# Fitting a minibinder to a polyketide cyclase family protein

A tryptophan, with its broad indole ring, sits on a helix of the target, a Terrabacteria protein of the polyketide cyclase / dehydrase and lipid transport family. The starting design, a 91-residue minibinder, lays two helices against this helix and nearby loops and strands.

Target sequence: MRTKTDIRFTVDAGPAHVLDVLAAIELLPEWSMYRDARVATRYENGRPRRVYVTADVLGSSDLQVLEYEWTDNRSSWQVVDSSRGIGGGGWFEVAEDPAGTRVWYHTELQSGLPLPGLLMKRTVQRWHETVAQNFVEFAESYPENEKFPSL

Starting binder: MSDEDKELSEEQKEFFESFIKQMEEEVEKYEKMKAGGEELSNPTERFIEVYIFPIEQFMKWLEEEYKDDEEARKFVEKLRELREKLEELLQ

This is the structural model for those sequences.
């Protein structure tokens, strides 16, 4: 079963700050459903490429390898390995906005969970809405000029 | 009873058993931390908030679709207890 979500929101900070927060992989547990995260490899420009995470997927713990890609306005990832056969990925796409940054948060979850598709869609949608709220709060409160651990 | 045909599959029972067990372990851990005088971190509180909604959705679905299944009623009761404990942790 594949579940897709799309959530749009605004962050009261610049697009570069938003992308830098997203690149701070070791801080993912502060706002996302990842319980542990570390960078395994980086691109030449220092952005994370391969990332190891412990994901929490509706109460199921999953060890994943994520492959990240970066543009000047998008952070995206794909699950390239999973201990429980879970797939998917997503992106955060940013754009300048008079109120700071406009964000498009897209996710896809591929799992074998034995739940009806409509129940899965509702549950996953609300889950990511909460994650997005946590991200906004975290990104807006993150200290400016502080060195990110993974940057 | 004679009208009830809908029962949880074994795969569904395994999912709810696993979900409830994992959540009970997390709740117990956080209850012990609070009893020992520790404050829950912001990430911990945010994860607790994230789980309350799917717990409510699971309860609603089980009550609507499996109302006469004894196993489903047991899961609903455990999920209700989990929700109450999670809400207490946020206070």
């Amino acid at each position: 079963m594949r579940t897709k979500t799309d959530i749009r929101f605004t962050v009261d900070a610049g697009p570069a700050h938003v992308l830098d927060v997203l690149a701070a992989i070791e801080l993912l547990p502060e706002w996302s459903m990842y319980r542990d995260a570390r960078v395994a490899t980086r691109y030449e420009n220092g952005r994370p490429r391969r990332v190891y995470v412990t994901a929490d997927v509706l109460g199921s713990s999953d060890l994943q390898v994520l492959e990240y890609e970066w543009t000047d306005n998008r952070s995206s990832w794909q699950v390239v390995d999973s201990s429980r056969g879970i797939g998917g990925g997503g992106w955060f796409e940013v754009a300048e906005d008079p109120a700071g940054t406009r964000v498009w948060y897209h996710t896809e979850l591929q799992s074998g969970l034995p739940l009806p598709g409509l129940l899965m869609k509702r549950t996953v949608q609300r889950w990511h809405e909460t994650v997005a709220q946590n991200f906004v709060e975290f990104a807006e409160s993150y200290p400016e000029n502080e060195k990110f651990p993974s940057l | 009873m004679s009208d009830e045909d809908k029962e949880l599959s074994e795969e569904q029972k395994e999912f709810f058993e696993s979900f409830i067990k994992q959540m009970e372990e997390e709740v117990e851990k956080y209850e012990k931390m609070k009893a020992g005088g520790e404050e829950l971190s912001n990430p911990t509180e945010r994860f607790i908030e994230v789980y309350i909604f799917p717990i409510e959705q699971f309860m609603k679905w089980l009550e609507e679709e499996y109302k006469d299944d004894e196993e489903a009623r047991k899961f609903v009761e455990k999920l209700r207890e989990l929700r109450e404990k999670l809400e207490e942790l946020l206070q």

All structures here are computed, so every binding effect is a prediction rather than a measurement. Each variant is built on the running best and compared with it. Substitutions are always in the binder, and the residues they contact belong to the target.

## 1. Positions 43 and 46

Q: In the binder's second helix, Pro43 touches the target's Glu30, while Arg46 meets Asn134 and forms a salt bridge with Glu137. What happens with Pro43 to Ala and Arg46 to Asn?

A: Predicted affinity increases, and both substitutions are carried forward. Ala43 touches Pro29. Asn46 rests against Glu30 and Trp31 and hydrogen-bonds to Asn134 and the backbone of Pro29 and Ser32. These bonds may outweigh the lost salt bridge, or alanine may suit the helix better, but the effects cannot be separated.

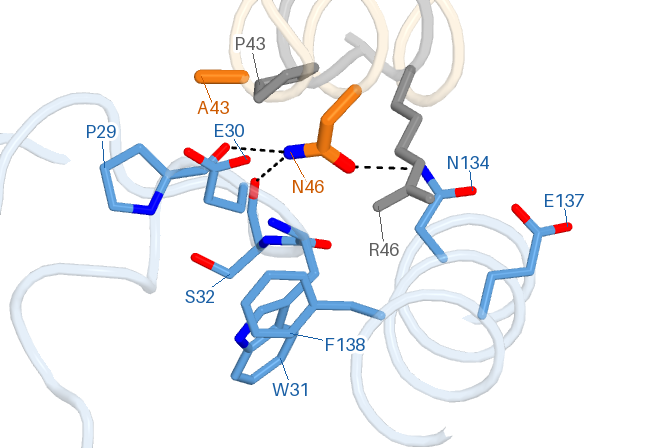
Pro43 to Ala and Arg46 to Asn near the target's Pro29, Glu30, Asn134 and Glu137, with old side chains gray, new ones orange and target residues blue. Here and below, any dashes link polar atoms that lie close in one sampled model; the text goes by what most predictions agree on, which may be fewer bonds.

## 2. Position 53

Q: Phe53, in the second helix, lies against the target's Arg126. How does Phe53 to Glu fare?

A: It is predicted to bind worse, so Phe53 stays. Glu53 does form a salt bridge with Arg126, but the binder loses its contacts with Pro29. An exposed charge pair, competing with water, is probably worth less here than a ring covering the arginine.

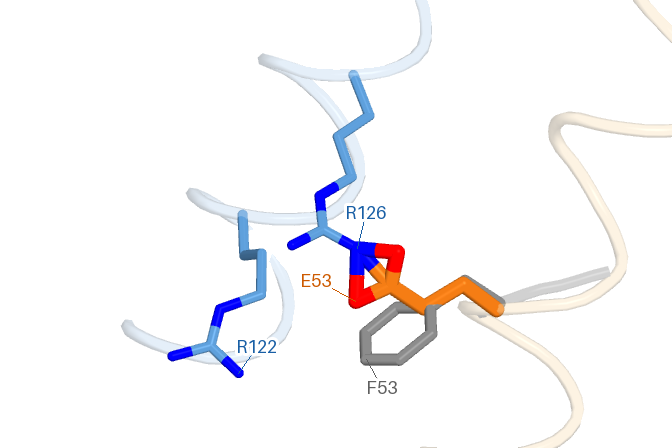
Phe53 to Glu beside the target's Arg122 and Arg126, with the old binder overlaid on the new pose.

## 3. Position 50

Q: One helical turn earlier, Val50 contacts the target's Trp127 and Thr130. What does Val50 to Ala do?

A: It is predicted to boost binding and joins the running best. Ala50 keeps both contacts. The binder's Asn42 gains a hydrogen bond to Glu137, and the backbone of Ala43 gains one to Asn134, though a few contacts elsewhere disappear. Valine branches next to the backbone, which helices disfavor, so alanine may let this helix settle more comfortably.

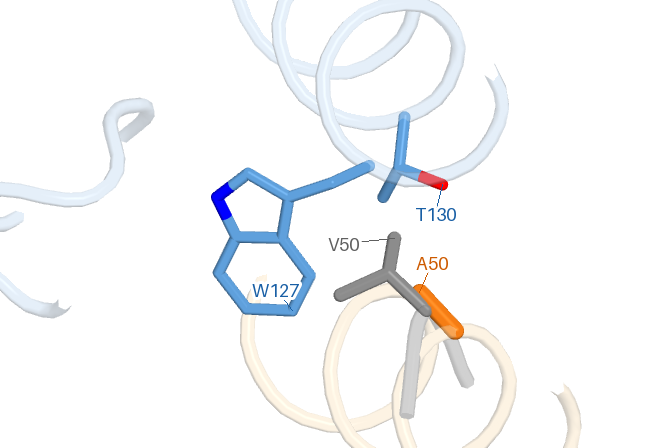
Val50 to Ala against the target's Trp127 and Thr130, with the old binder overlaid on the new pose.

## 4. Positions 15 and 51

Q: Phe15, in the first helix, covers the target's Leu113, Pro114 and Leu115. Tyr51, in the second, hydrogen-bonds to Asp56 and touches Gly59 and Trp127. What follows from Phe15 to Leu with Tyr51 to Ile?

A: The predicted effect is strongly negative, and neither is kept. The variant cannot be placed reliably on the target, so its contacts are unknown. Losing two aromatic rings may remove too much packing, but this variant alone cannot say which matters more.

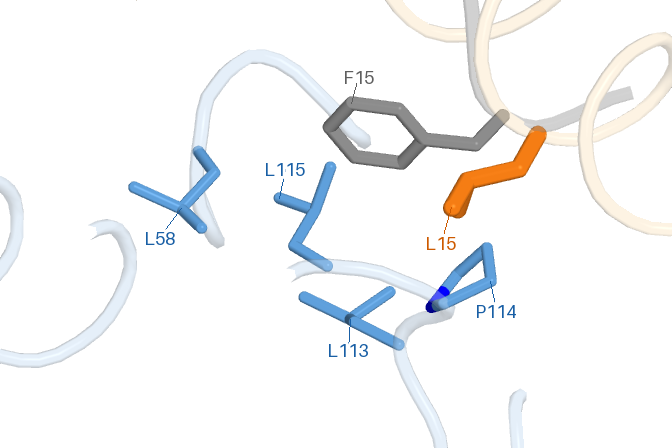
Phe15 to Leu near the target's Leu113, Pro114 and Leu115, with the variant overlaid on the earlier design's pose.

## 5. Position 58

Q: Phe58, further along the second helix, nestles against the target's Leu115 and Leu119. How does Phe58 to Leu compare?

A: It is predicted to be harmless but no improvement, so Phe58 remains. Leu58 reaches the same two leucines, suggesting that this greasy patch does not require a ring.

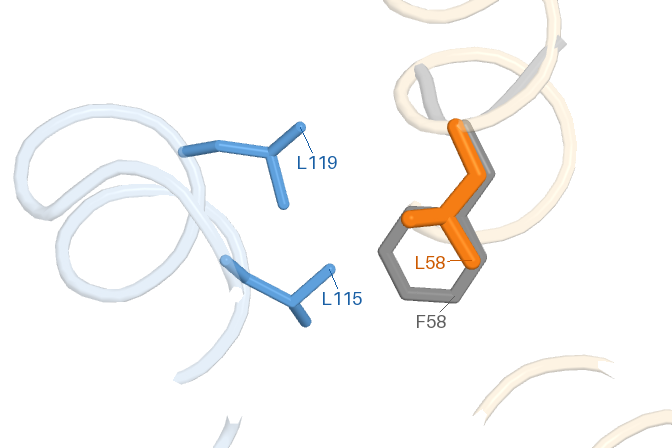
Phe58 to Leu beside the target's Leu115 and Leu119.

## 6. Position 54

Q: Pro54 sits within the second helix, touching the target's Thr123. What comes of Pro54 to Ile?

A: Predicted affinity increases greatly, and Ile54 is carried forward. It still touches Thr123, while the binder's Gln57 leaves Leu119 to hydrogen-bond with Arg122 and its Phe16 regains contact with Leu115. Proline cannot donate a backbone hydrogen bond and tends to kink helices, so the gain plausibly comes from a more regular helix that still offers a nonpolar side chain.

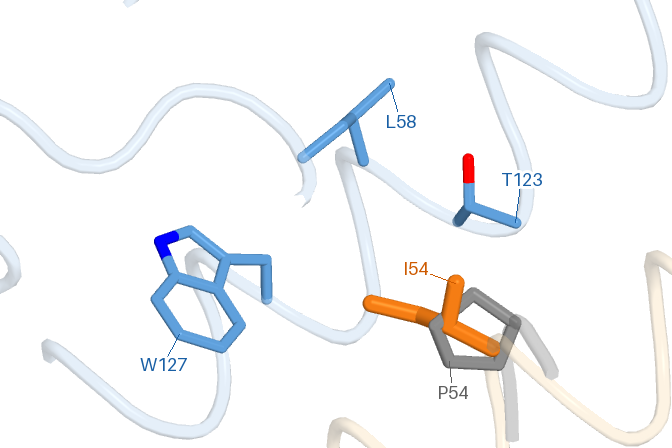
Pro54 to Ile among the target's Leu58, Thr123 and Trp127.

## 7. Position 47

Q: Phe47, in the second helix, is surrounded by the target's Trp31, Ser32, Trp127, Thr130 and Val131. What is the effect of Phe47 to Tyr?

A: Predicted affinity holds steady, and Phe47 stays. Tyr47 keeps most of the packing and hydrogen-bonds to the backbone of Trp31 and Ser32. Those bonds may only repay the cost of taking a hydroxyl out of water.

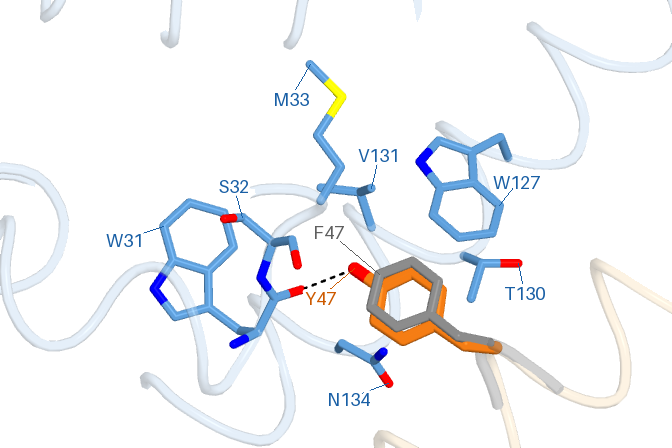
Phe47 to Tyr among the target's Trp31, Ser32, Trp127, Thr130 and Val131.

## 8. Positions 15 and 22

Q: In the first helix, Phe15 covers the target's Leu113 to Leu115, and Gln22 touches Gly59. What about Phe15 to Leu with Gln22 to Arg?

A: The predicted effect is neutral, and the running best stands. Leu15 keeps Pro114 and Leu115 but misses Leu113. Arg22 touches Gly59 and Arg35, bringing like charges together. Since leucine is tolerated here, Tyr51 to Ile becomes the likelier cause of the drop in variant 4, although the background has changed.

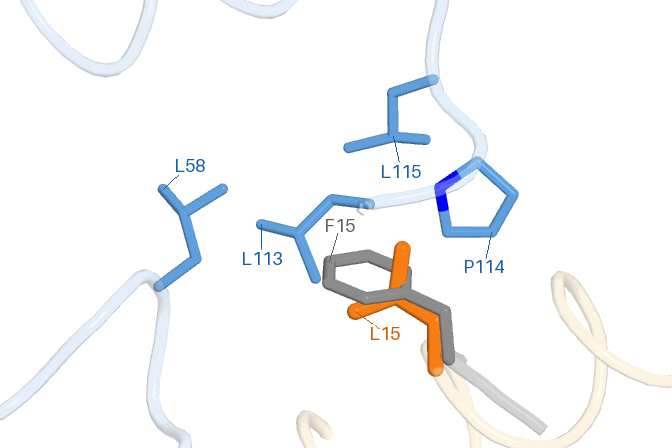
Phe15 to Leu near the target's Leu113, Pro114 and Leu115.

## 9. Positions 15 and 50

Q: Phe15 lies on that same target loop, and Ala50 faces Trp127 and Thr130. How does Phe15 to Leu fare with Ala50 to Met?

A: The pair is predicted to bind about as well and is not adopted. Leu15 again misses Leu113, while Met50 extends its reach to Met33 and Arg126. The binder's Tyr51 loses its hydrogen bond to Asp56, so that bond alone seems dispensable. Room for methionine suggests that valine's drawback was its branching more than its size.

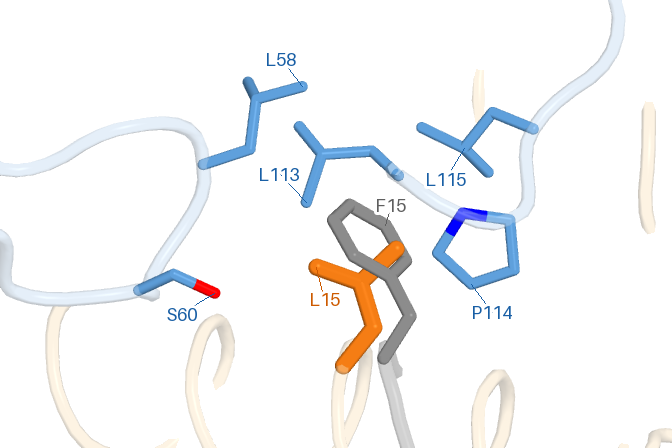
Phe15 to Leu with the target's Leu58, Ser60, Leu113, Pro114 and Leu115.

## 10. Position 19

Q: Phe19, in the first helix, rests on the target's Leu58 and Gly59. What does Phe19 to Tyr do?

A: Predicted binding is essentially unchanged, so Phe19 is retained. Tyr19 makes the same contacts, and its hydroxyl finds no target partner, so the ring probably does the work.

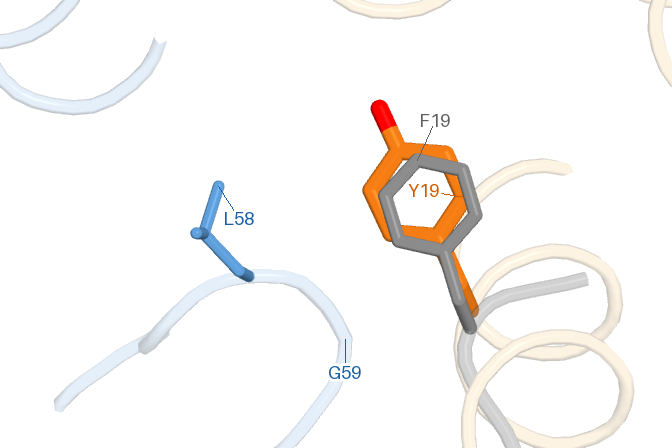
Phe19 to Tyr over the target's Leu58 and Gly59.

## 11. Positions 22 and 47

Q: Gln22 touches the target's Gly59, and Phe47 sits between Trp31 and Trp127. What results from Gln22 to His with Phe47 to Tyr?

A: Together they are predicted to be harmless, without displacing the running best. His22 keeps Gly59 and hydrogen-bonds to Asp56, and Tyr47 bonds to the backbone of Trp31. The binder's Phe53 and Gln57 lose packing against Arg122, which may offset these additions.

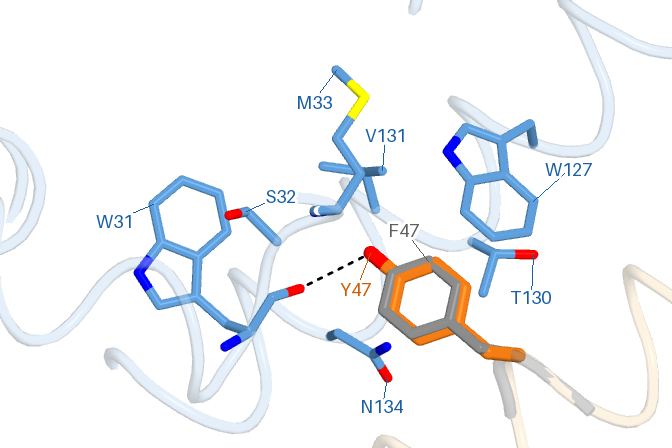
Phe47 to Tyr beside the target's Trp31, Trp127, Thr130 and Val131.

## 12. Position 12

Q: Gln12, early in the first helix, touches the target's Pro114 and hydrogen-bonds to its backbone. How does Gln12 to Met compare?

A: Predicted affinity barely moves, and Gln12 stays. Met12 keeps the packing without the hydrogen bond, which presumably contributes little at this edge of the interface.

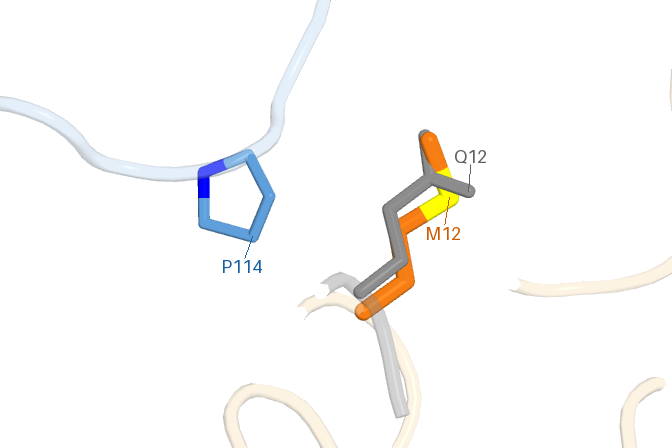
Gln12 to Met beside the target's Pro114.

## 13. Position 16

Q: One turn along, Phe16 touches the target's Leu115. What happens with Phe16 to Met?

A: It is predicted to neither boost nor diminish binding, so Phe16 remains. Met16 has no consistent contact with the target, suggesting that this position is peripheral.

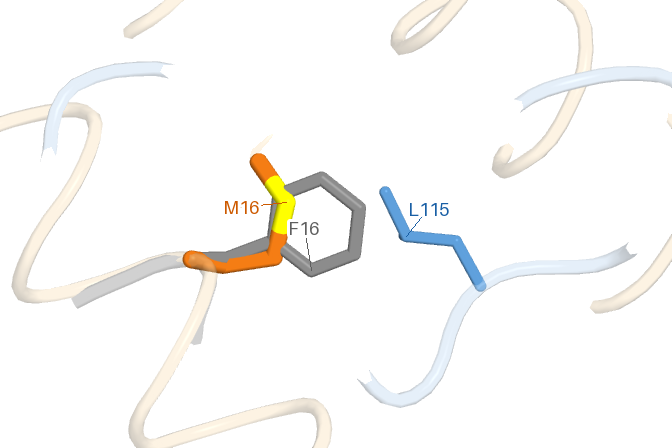
Phe16 to Met near the target's Leu115.

## 14. Position 46

Q: Asn46 now hydrogen-bonds only to the target's Asn134. What does Asn46 to Arg, the starting residue, do?

A: The predicted effect is negligible, and Asn46 is kept. Arg46 bonds to Asn134 and restores the salt bridge with Glu137, so either polar residue seems to serve. This hints that Pro43 to Ala mattered more in variant 1, though other substitutions have intervened.

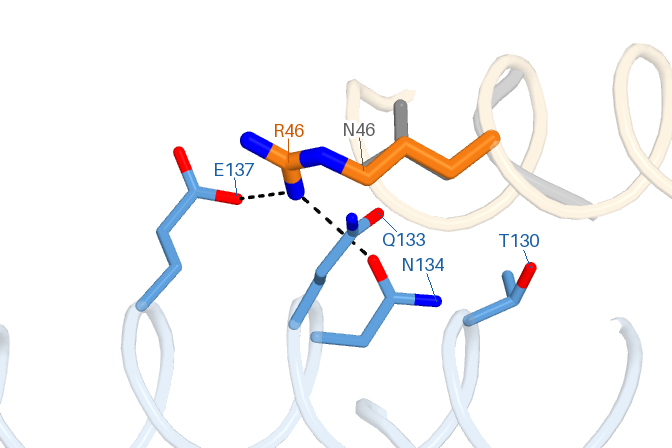
Asn46 to Arg near the target's Thr130, Gln133, Asn134 and Glu137.

## 15. Positions 12 and 43

Q: Gln12 bonds to the backbone of the target's Pro114, and Ala43 touches Asn134, bonding to it through its own backbone. What about Gln12 to Ile with Ala43 to Val?

A: This variant is predicted to bind much the same and is set aside. Ile12 touches Pro114, and Val43 touches Glu30, Trp31 and Asn134. Both hydrogen bonds vanish, perhaps balanced by nonpolar packing.

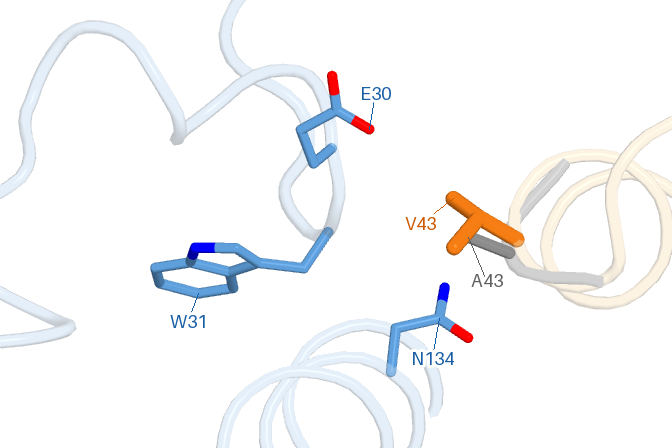
Ala43 to Val beside the target's Glu30, Trp31 and Asn134.

## What the predictions favor

The best design carries Pro43 to Ala, Arg46 to Asn, Val50 to Ala and Pro54 to Ile. It is predicted to bind far better than the start, with a confidently modeled interface.

Final binder: MSDEDKELSEEQKEFFESFIKQMEEEVEKYEKMKAGGEELSNATENFIEAYIFIIEQFMKWLEEEYKDDEEARKFVEKLRELREKLEELLQ

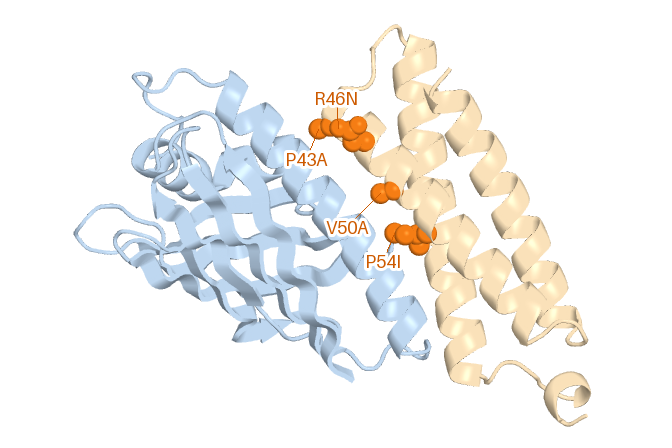
The final complex, with the target pale blue, the binder pale orange and side chains that differ from the start as orange spheres.

The predictions favor a regular second helix laid along the target's Thr123, Trp127 and Thr130. Isoleucine in place of proline at binder position 54 gives the largest predicted gain, and position 50 prefers alanine to valine while tolerating methionine. Aromatic rings suit position 47 between Trp31 and Trp127, position 51 beside Trp127 and Asp56, and position 53 over Arg126.

Nonpolar side chains at binder positions 15, 19 and 58, along with the untested Trp61, cover the target's Leu58 and its stretch from Leu113 to Leu119. Binder positions 12, 16 and 22 appear forgiving, 43 accepts alanine or valine, and 46 takes asparagine or arginine facing Asn134.

The predictions argue against proline at 54, against trading Phe53 for glutamate and, less certainly, against replacing Tyr51 with isoleucine. An added hydrogen bond or salt bridge does not by itself promise better predicted binding.